# Fitting a minibinder to a ketosteroid isomerase-related protein

The surface this binder covers is a stretch of helix flanked by strands and a short, serine-rich loop. Methionines and phenylalanines make much of it oily, with charged and polar side chains scattered around them. It belongs to a ketosteroid isomerase-related protein from Mucilaginibacter, and the 74-residue minibinder meets it mostly through its own third and fourth helices.

Target sequence: MTTKEIVQQVIDAFDNNDVEKILSFFADDVKWTMKGSSVTFMNGKNEVEQFLGGMEDVKMVSSTKEHIIVEGNTVAVDGLVQCKDKNGKDMAMYYADIYELENDKVKKVTSYIVDKKE

Starting binder: GLTLIELARLFKEQVKPDDSKETTNAKFKKFYKENKKAIEKALETAPPLEYFVWFAAIRTGFAKFVLDMLRADQ

Backbone model:
């Protein structure tokens, strides 16, 4: 599979909240940094699994992909996510994710998250 | 009311530098139980990333996610 095809499958797995499939594309020593109003650092598949498993009650309402840009083993994706928690609280955010692949696995993800107000 | 970042600072004050991961997680579970009302109030107005970090930490008991919030200036 090409770098773009791998990331597209990861994106589809995120859209379906398919944690097992997401993790299957990640390197064992993946690093995922999320930045926005706060930060979080996930080092290794176990921490990614813990974070994603902790979000199981958050329901994706919609996800758009405005741009998908591929350069070598790096893919940048940006767009808008709308979701609801189990209590019906609406949340919306703009995102930009940078994926870096090594040996056909996601080795690093950097996510920028901006609160969409109103 | 206190923000989620302010609550993270209060939690960190209860954690010793040499605490194991297991001890830190146990302290977080206790901190959540003792401060549940304040945390739930802060969640109502939290920006999405703060919300996701705290929500995941509460669900899993994995205190590292909350402590990482205080590393934003690294």
């Amino acid at each position: 599979m090409t770098t773009k095809e791998i990331v597209q499958q990861v994106i589809d797995a995120f859209d379906n909240n398919d944690v097992e499939k997401i993790l299957s594309f990640f390197a064992d020593d993946v690093k995922w940094t999320m930045k926005g109003s706060s930060v979080t650092f996930m080092n290794g598949k176990n921490e990614v699994e813990q974070f994603l498993g902790g979000m199981e009650d958050v329901k994706m309402v919609s996800s758009t992909k405005e741009h998908i840009i591929v350069e070598g083993n790096t893919v940048a994706v940006d767009g808008l996510v709308q979701c609801k928690d189990k209590n019906g609280k609406d949340m919306a955010m703009y995102y930009a994710d940078i994926y870096e692949l090594e040996n056909d696995k996601v080795k690093k993800v950097t996510s920028y998250i901006v609160d969409k107000k109103e | 009311g206190l923000t989620l970042i302010e609550l993270a600072r209060l939690f960190k004050e209860q954690v010793k530098p040499d605490d194991s991961k297991e001890t830190t997680n146990a302290k977080f579970k206790k901190f959540y139980k003792e401060n549940k009302k304040a945390i739930e109030k802060a969640l109502e107005t939290a920006p999405p990333l703060e919300y996701f970090v705290w929500f995941a930490a509460i669900r899993t008991g994995f205190a590292k996610f909350v402590l990482d919030m205080l590393r934003a200036d690294q």

Every structure and binding outcome here is a computed prediction, with no measurement behind it. Each design makes one or more replacements in the incumbent, the best binder so far, and is compared with it.

## Helix 3 and its neighbours

The first design, P48Y/L49V/R71V, is computed to bind more weakly than the start. The binder's Pro48, at the head of helix 3, rests on the target's Met93 and Asp115. Tyrosine keeps both, adds Met91 and Ala92, and hydrogen-bonds to Ala92 and, through its own backbone, to Asp115. Next door, shortening the binder's Leu49 gives up the target's Met34 and Lys35 while picking up Ile113. Val71 on helix 4 touches the target's Phe41, as arginine does.

The binder's Tyr51 also loses its hydrogen bond to the target's Asp85. The losses may outweigh the additions, but no single replacement can be blamed.

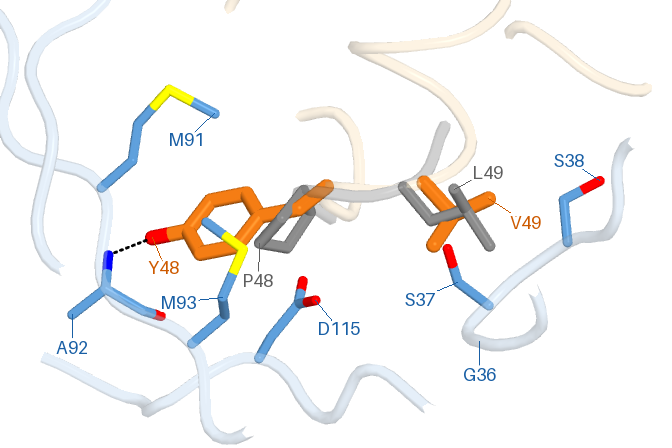
L49V and P48Y, with old side chains in gray, new ones in orange, and target residues including Ser38, Met93 and Asp115 in blue. Each close-up shows one of several predicted models, with close polar atoms joined by dashes; the text follows the consensus of the predictions, so the two can differ.

If A46D/R59T/A72D is applied, predicted binding drops sharply. In the incumbent, the loop residue Ala46 grazes the target's Lys89, Arg59 on helix 3 forms salt bridges with the target's Glu56 and Asp57, and Ala72 on helix 4 sits against the target's Val39. The variant has no reliable bound structure. Removing a positive charge near two acids and putting a carboxylate beside a valine are both plausible costs.

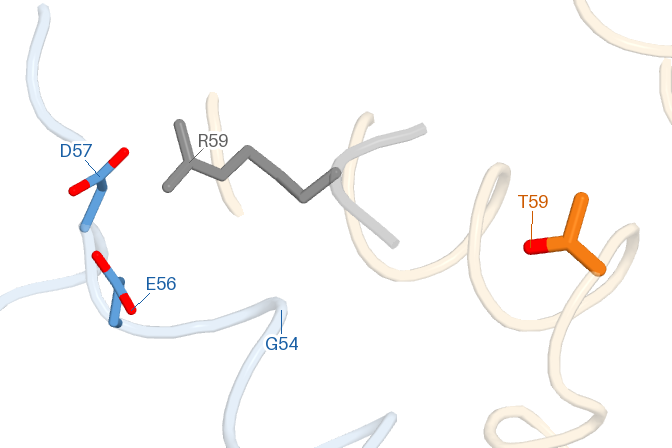
R59T, with the variant laid onto the earlier design's pose, beside the target's Gly54, Glu56 and Asp57.

Y51N is predicted to be binding-neutral. The binder's Tyr51 hydrogen-bonds to the target's Asp85 and lies against Lys89 and Met91. Asparagine keeps the bond and the Met91 contact, while the backbone of the binder's Ala46 picks up the target's Lys89. A smaller polar group seems able to do much of the ring's job, but the incumbent keeps its tyrosine.

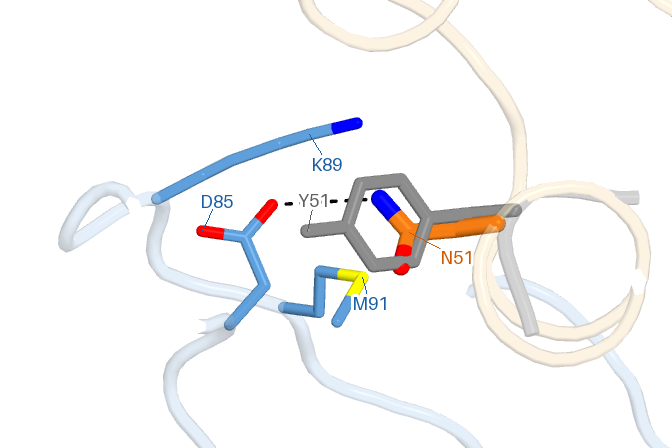
Y51N among the target's Asp85, Lys89 and Met91.

Taken as a set, P47Y/F55N/R59V appears to disfavor binding strongly in the prediction. The binder's Pro47, just before helix 3, normally touches the target's Ser37, and its Phe55 covers the target's Asp57 and Val58. Both change character here, and valine cannot make the salt bridges of the binder's Arg59. The variant cannot be placed on the target with confidence, and the three effects cannot be separated.

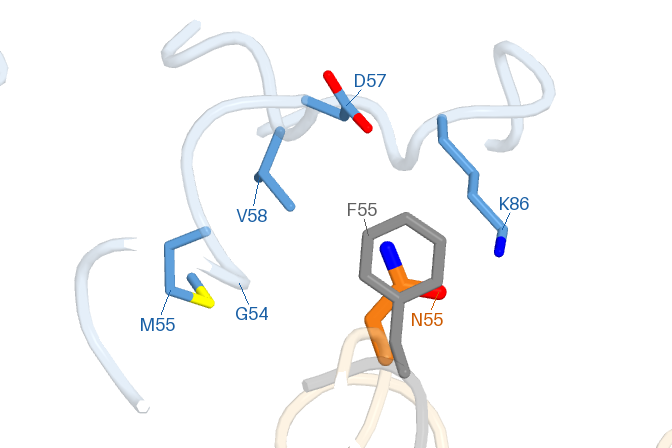
F55N near the target's Gly54, Asp57, Val58 and Lys86.

The computed result for L49W/F52Y/D68V is much weaker binding, again without a dependable structure. The incumbent's Leu49 fits beside the target's Met34 and the adjoining loop, and its Phe52 nestles among the target's Met55, Cys83, Met91 and Met93. Tryptophan may crowd the first site, and a hydroxyl may be unwelcome in the sulfur-rich second. On the binder's helix 4, valine lacks the carboxylate of Asp68, a residue that hydrogen-bonds to the backbone of the target's Phe41.

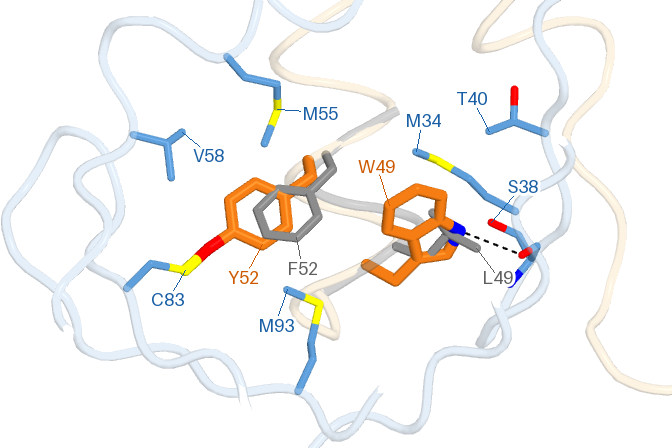
L49W and F52Y with target residues including Met34, Met55, Cys83 and Met93.

With P48V applied, binding is expected to go up. Valine keeps proline's contacts with the target's Met93 and Asp115 and adds a backbone hydrogen bond to Asp115. Proline has no amide hydrogen to donate, so freeing that group while retaining a nonpolar side chain is a likely source of the gain. Tyr48 makes the same bond in the first design, where other changes may mask it. The P48V design becomes the incumbent.

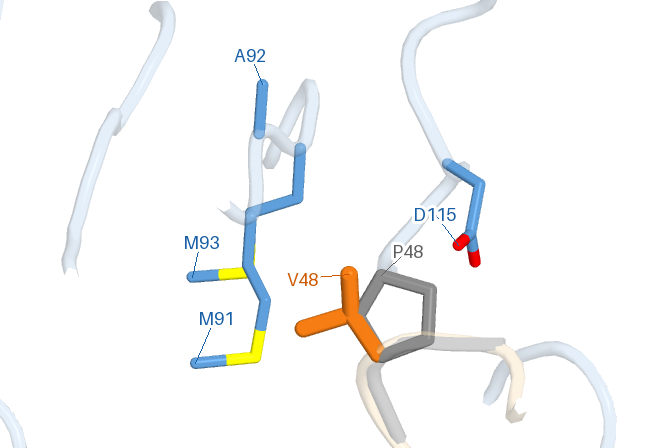
P48V beside the target's Met91, Ala92, Met93 and Asp115.

## Alongside the target's helix

V53Q is a large predicted loss for binding. The incumbent's Val53, midway along helix 3, only brushes the target's Thr40 and Phe51. Glutamine is longer and more polar, but no trustworthy complex emerges to show where it goes, and valine's slight contacts do not explain so large a drop.

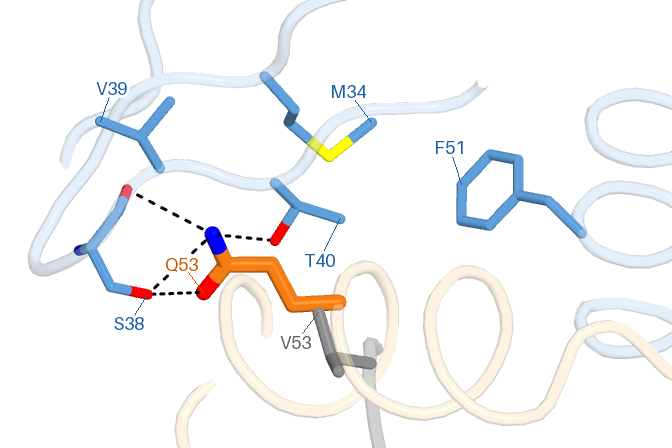
V53Q near the target's Ser38, Val39, Thr40 and Phe51.

On its own, R59K appears neutral for modelled binding. Like arginine in this incumbent, lysine lies over the target's Gly54 and forms a salt bridge with Asp57. Either long, positive side chain seems to serve at this end of helix 3, and Arg59 stays.

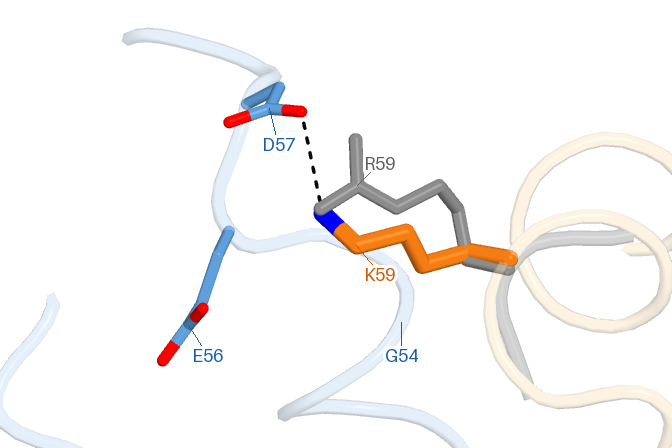
R59K beside the target's Gly54, Glu56 and Asp57.

For T60S, computed binding is essentially unaltered. Both residues touch the target's Gln50 from the end of helix 3, which suggests that threonine's extra methyl group adds little. The replacement is not kept.

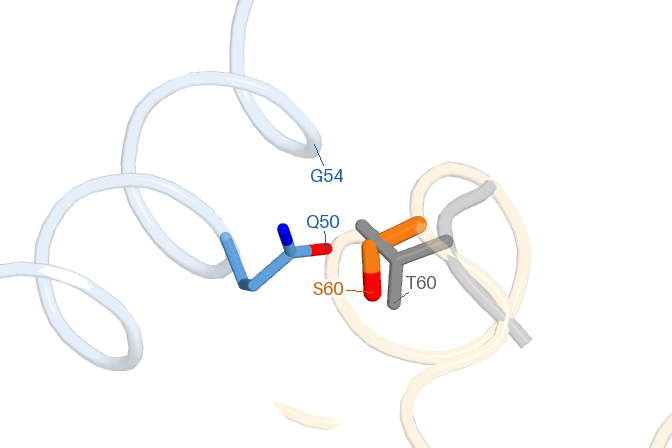
T60S with the target's Gln50 and Gly54.

If A56S is applied, predicted binding stays about flat. The binder's Ala56 sits close against the target's Phe51 and Gly54. Serine keeps both, reaches Met55 and hydrogen-bonds to the Phe51 backbone. The new bond may only repay the cost of taking a hydroxyl out of water, and alanine remains.

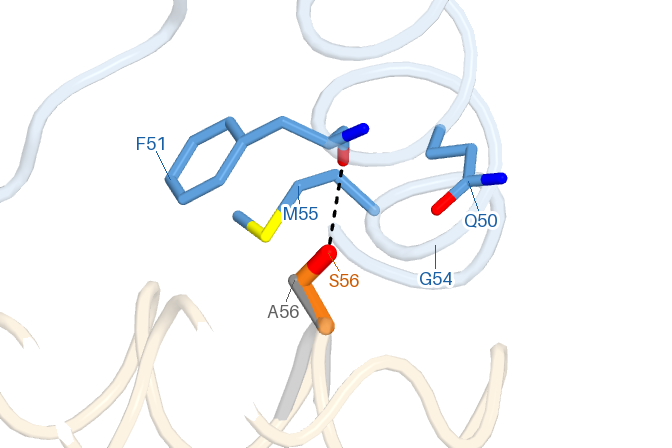
A56S against the target's Gln50, Phe51, Gly54 and Met55.

## Over the target's strands

V48G/V53F/D68M is a heavy loss for predicted binding. Glycine at binder position 48 retains the backbone bond to the target's Asp115 but has no side chain to lay against it or Met93. The binder's new Phe53 reaches the target's Met34, Thr40 and Phe51, while its Met68 only skims the target's Phe41, where aspartate makes firmer contact. The binder's Lys64 also loses its hydrogen bond to that residue's backbone. Whatever the new ring contributes, the design seems to loosen at both ends of the interface.

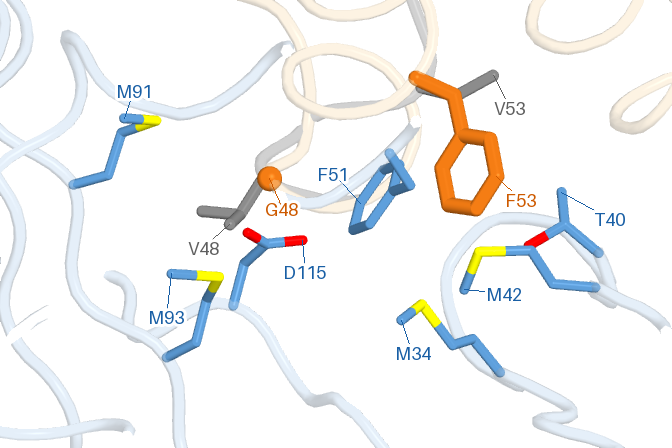
V48G and V53F with target residues including Met34, Phe51, Met93 and Asp115.

Taken alone, D73W looks binding-neutral in the prediction. The binder's Asp73, near the tip of helix 4, hardly reaches the target, whereas tryptophan lies across the target's Lys35, Gly36 and Val39. This peripheral contact may be too exposed to add much, and the incumbent stands.

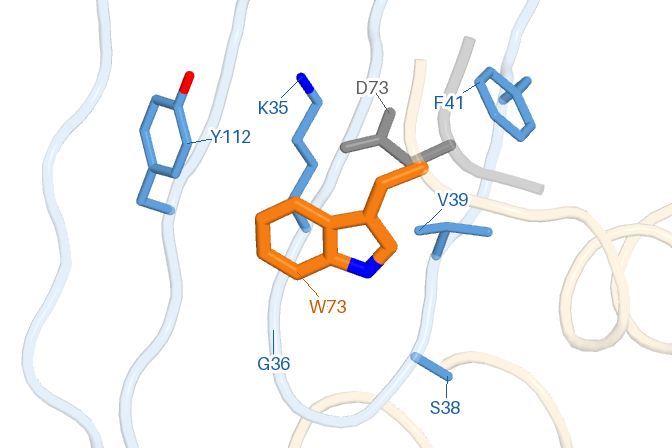
D73W near target residues including Lys35, Gly36, Val39 and Phe41.

Computed binding for E44Q is about the same as the incumbent's. On the binder's helix 2, glutamate and glutamine each make only glancing contact with the target's Lys89. The charge appears to matter little, and Glu44 stays.

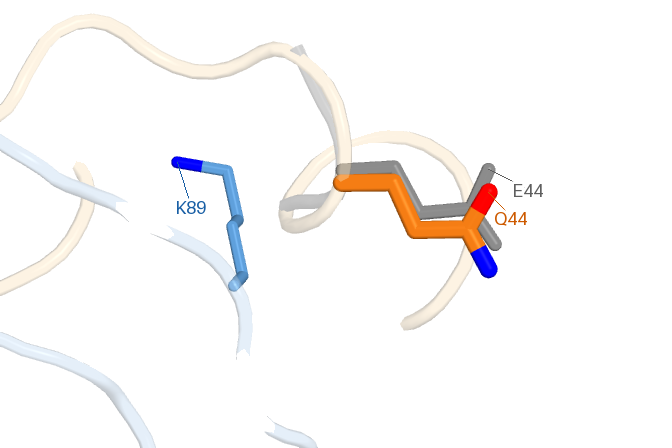
E44Q beside the target's Lys89.

Apply D68L, and binding is expected to go down. Leucine still rests on the target's Phe41, but the binder's Lys64, one turn away, loses its hydrogen bond to that residue's backbone, just as it does in the design carrying Met68. Contacts with the target's Ser37 and Ser38 also slip. One reading is that Asp68 organizes a polar network along the strand that a greasy side chain cannot support, and the aspartate is retained.

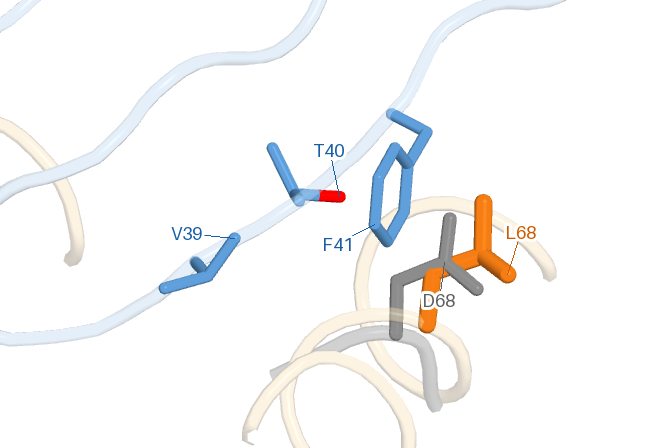
D68L against the target's Val39, Thr40 and Phe41.

## The middle of the interface

V53Q/T60S/F62N is a predicted gain for binding. The binder's Gln53 hydrogen-bonds to the target's Ser38 and the backbone of Val39, and rests on Thr40. Its Ser60 stays against the target's Gln50. In the binder loop that follows, Asn62 trades phenylalanine's contact with the target's Glu47 for a hydrogen bond to Gln50. The binder's Leu49 and Phe52 both gain contact with the target's Phe51, suggesting that helix 3 settles a little differently.

V53Q alone ranks far worse and T60S alone is neutral, so glutamine's effect seems to depend on its company. F62N is not tested alone, and the credit belongs to the combination. All three join Val48 in the incumbent.

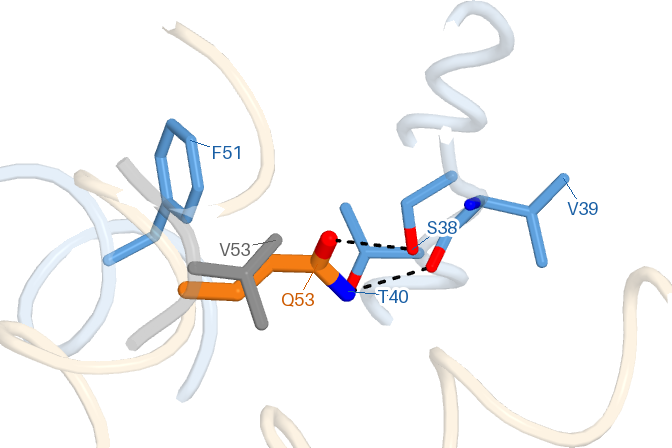
V53Q with the target's Ser38, Val39, Thr40 and Phe51.

Taken on its own, F55K appears to favor binding in the prediction, and it is kept. At this helix 3 position, both phenylalanine and lysine touch the target's Gly54, so the visible changes lie elsewhere. The binder's Arg59 leaves the target's Asp57 and lies against Gly53 and Glu56, and the binder's Ala46 gains a backbone hydrogen bond to the target's Lys89. Lysine may suit this acidic neighbourhood better than an aromatic ring does, though it makes no salt bridge of its own.

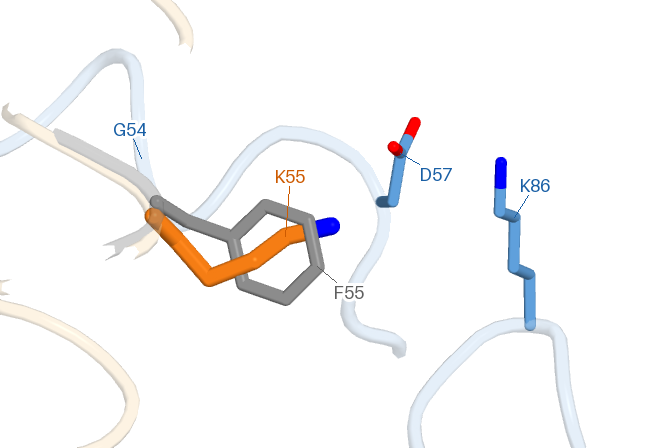
F55K near the target's Gly54, Asp57 and Lys86.

## The whole interface

The best design of the series carries P48V/V53Q/F55K/T60S/F62N. It ranks far above the start in predicted binding, and its interface is modelled with confidence.

Final binder: GLTLIELARLFKEQVKPDDSKETTNAKFKKFYKENKKAIEKALETAPVLEYFQWKAAIRSGNAKFVLDMLRADQ

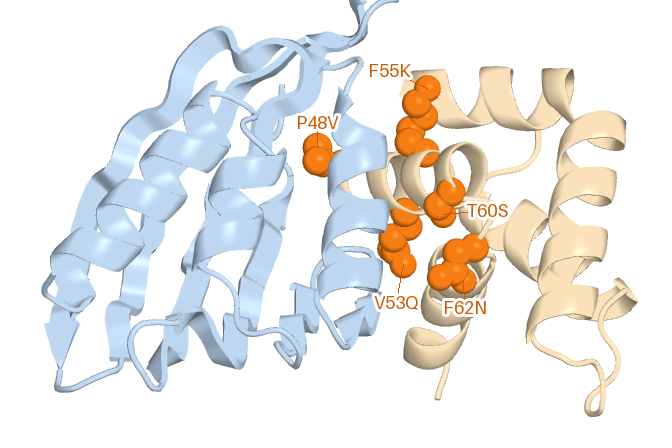
The final complex, with the target in pale blue, the binder in pale orange, and side chains that differ from the start as orange spheres.

The predictions favor a nonpolar core on the binder's helix 3. Position 48 does well with valine, which offers a free backbone amide to the target's Asp115 and a compact side chain to Met93. The binder's Leu49 and Phe52 cover the target's Phe51 and nearby methionines. Designs that alter these two fare worse, though always with other replacements present.

Around that core, the predictions favor well-placed polar groups. These include a hydrogen-bonding residue at binder position 51 for the target's Asp85, and the binder's Gln53 together with Ser60 and Asn62 for the target's Ser38, Val39 and Gln50. Near the target's Glu56 and Asp57, the binder does best with lysine at 55 and a positive side chain at 59. On helix 4, Lys64 and Asp68 hold the backbone of the target's Phe41.

The changes to avoid, by these predictions, are a hydrophobic residue at binder position 68, Gln53 without its companions and, less certainly, glycine at 48 or an uncharged residue at 59. Extra contact alone, as the binder's Ser56 and Trp73 show, brings no clear predicted gain.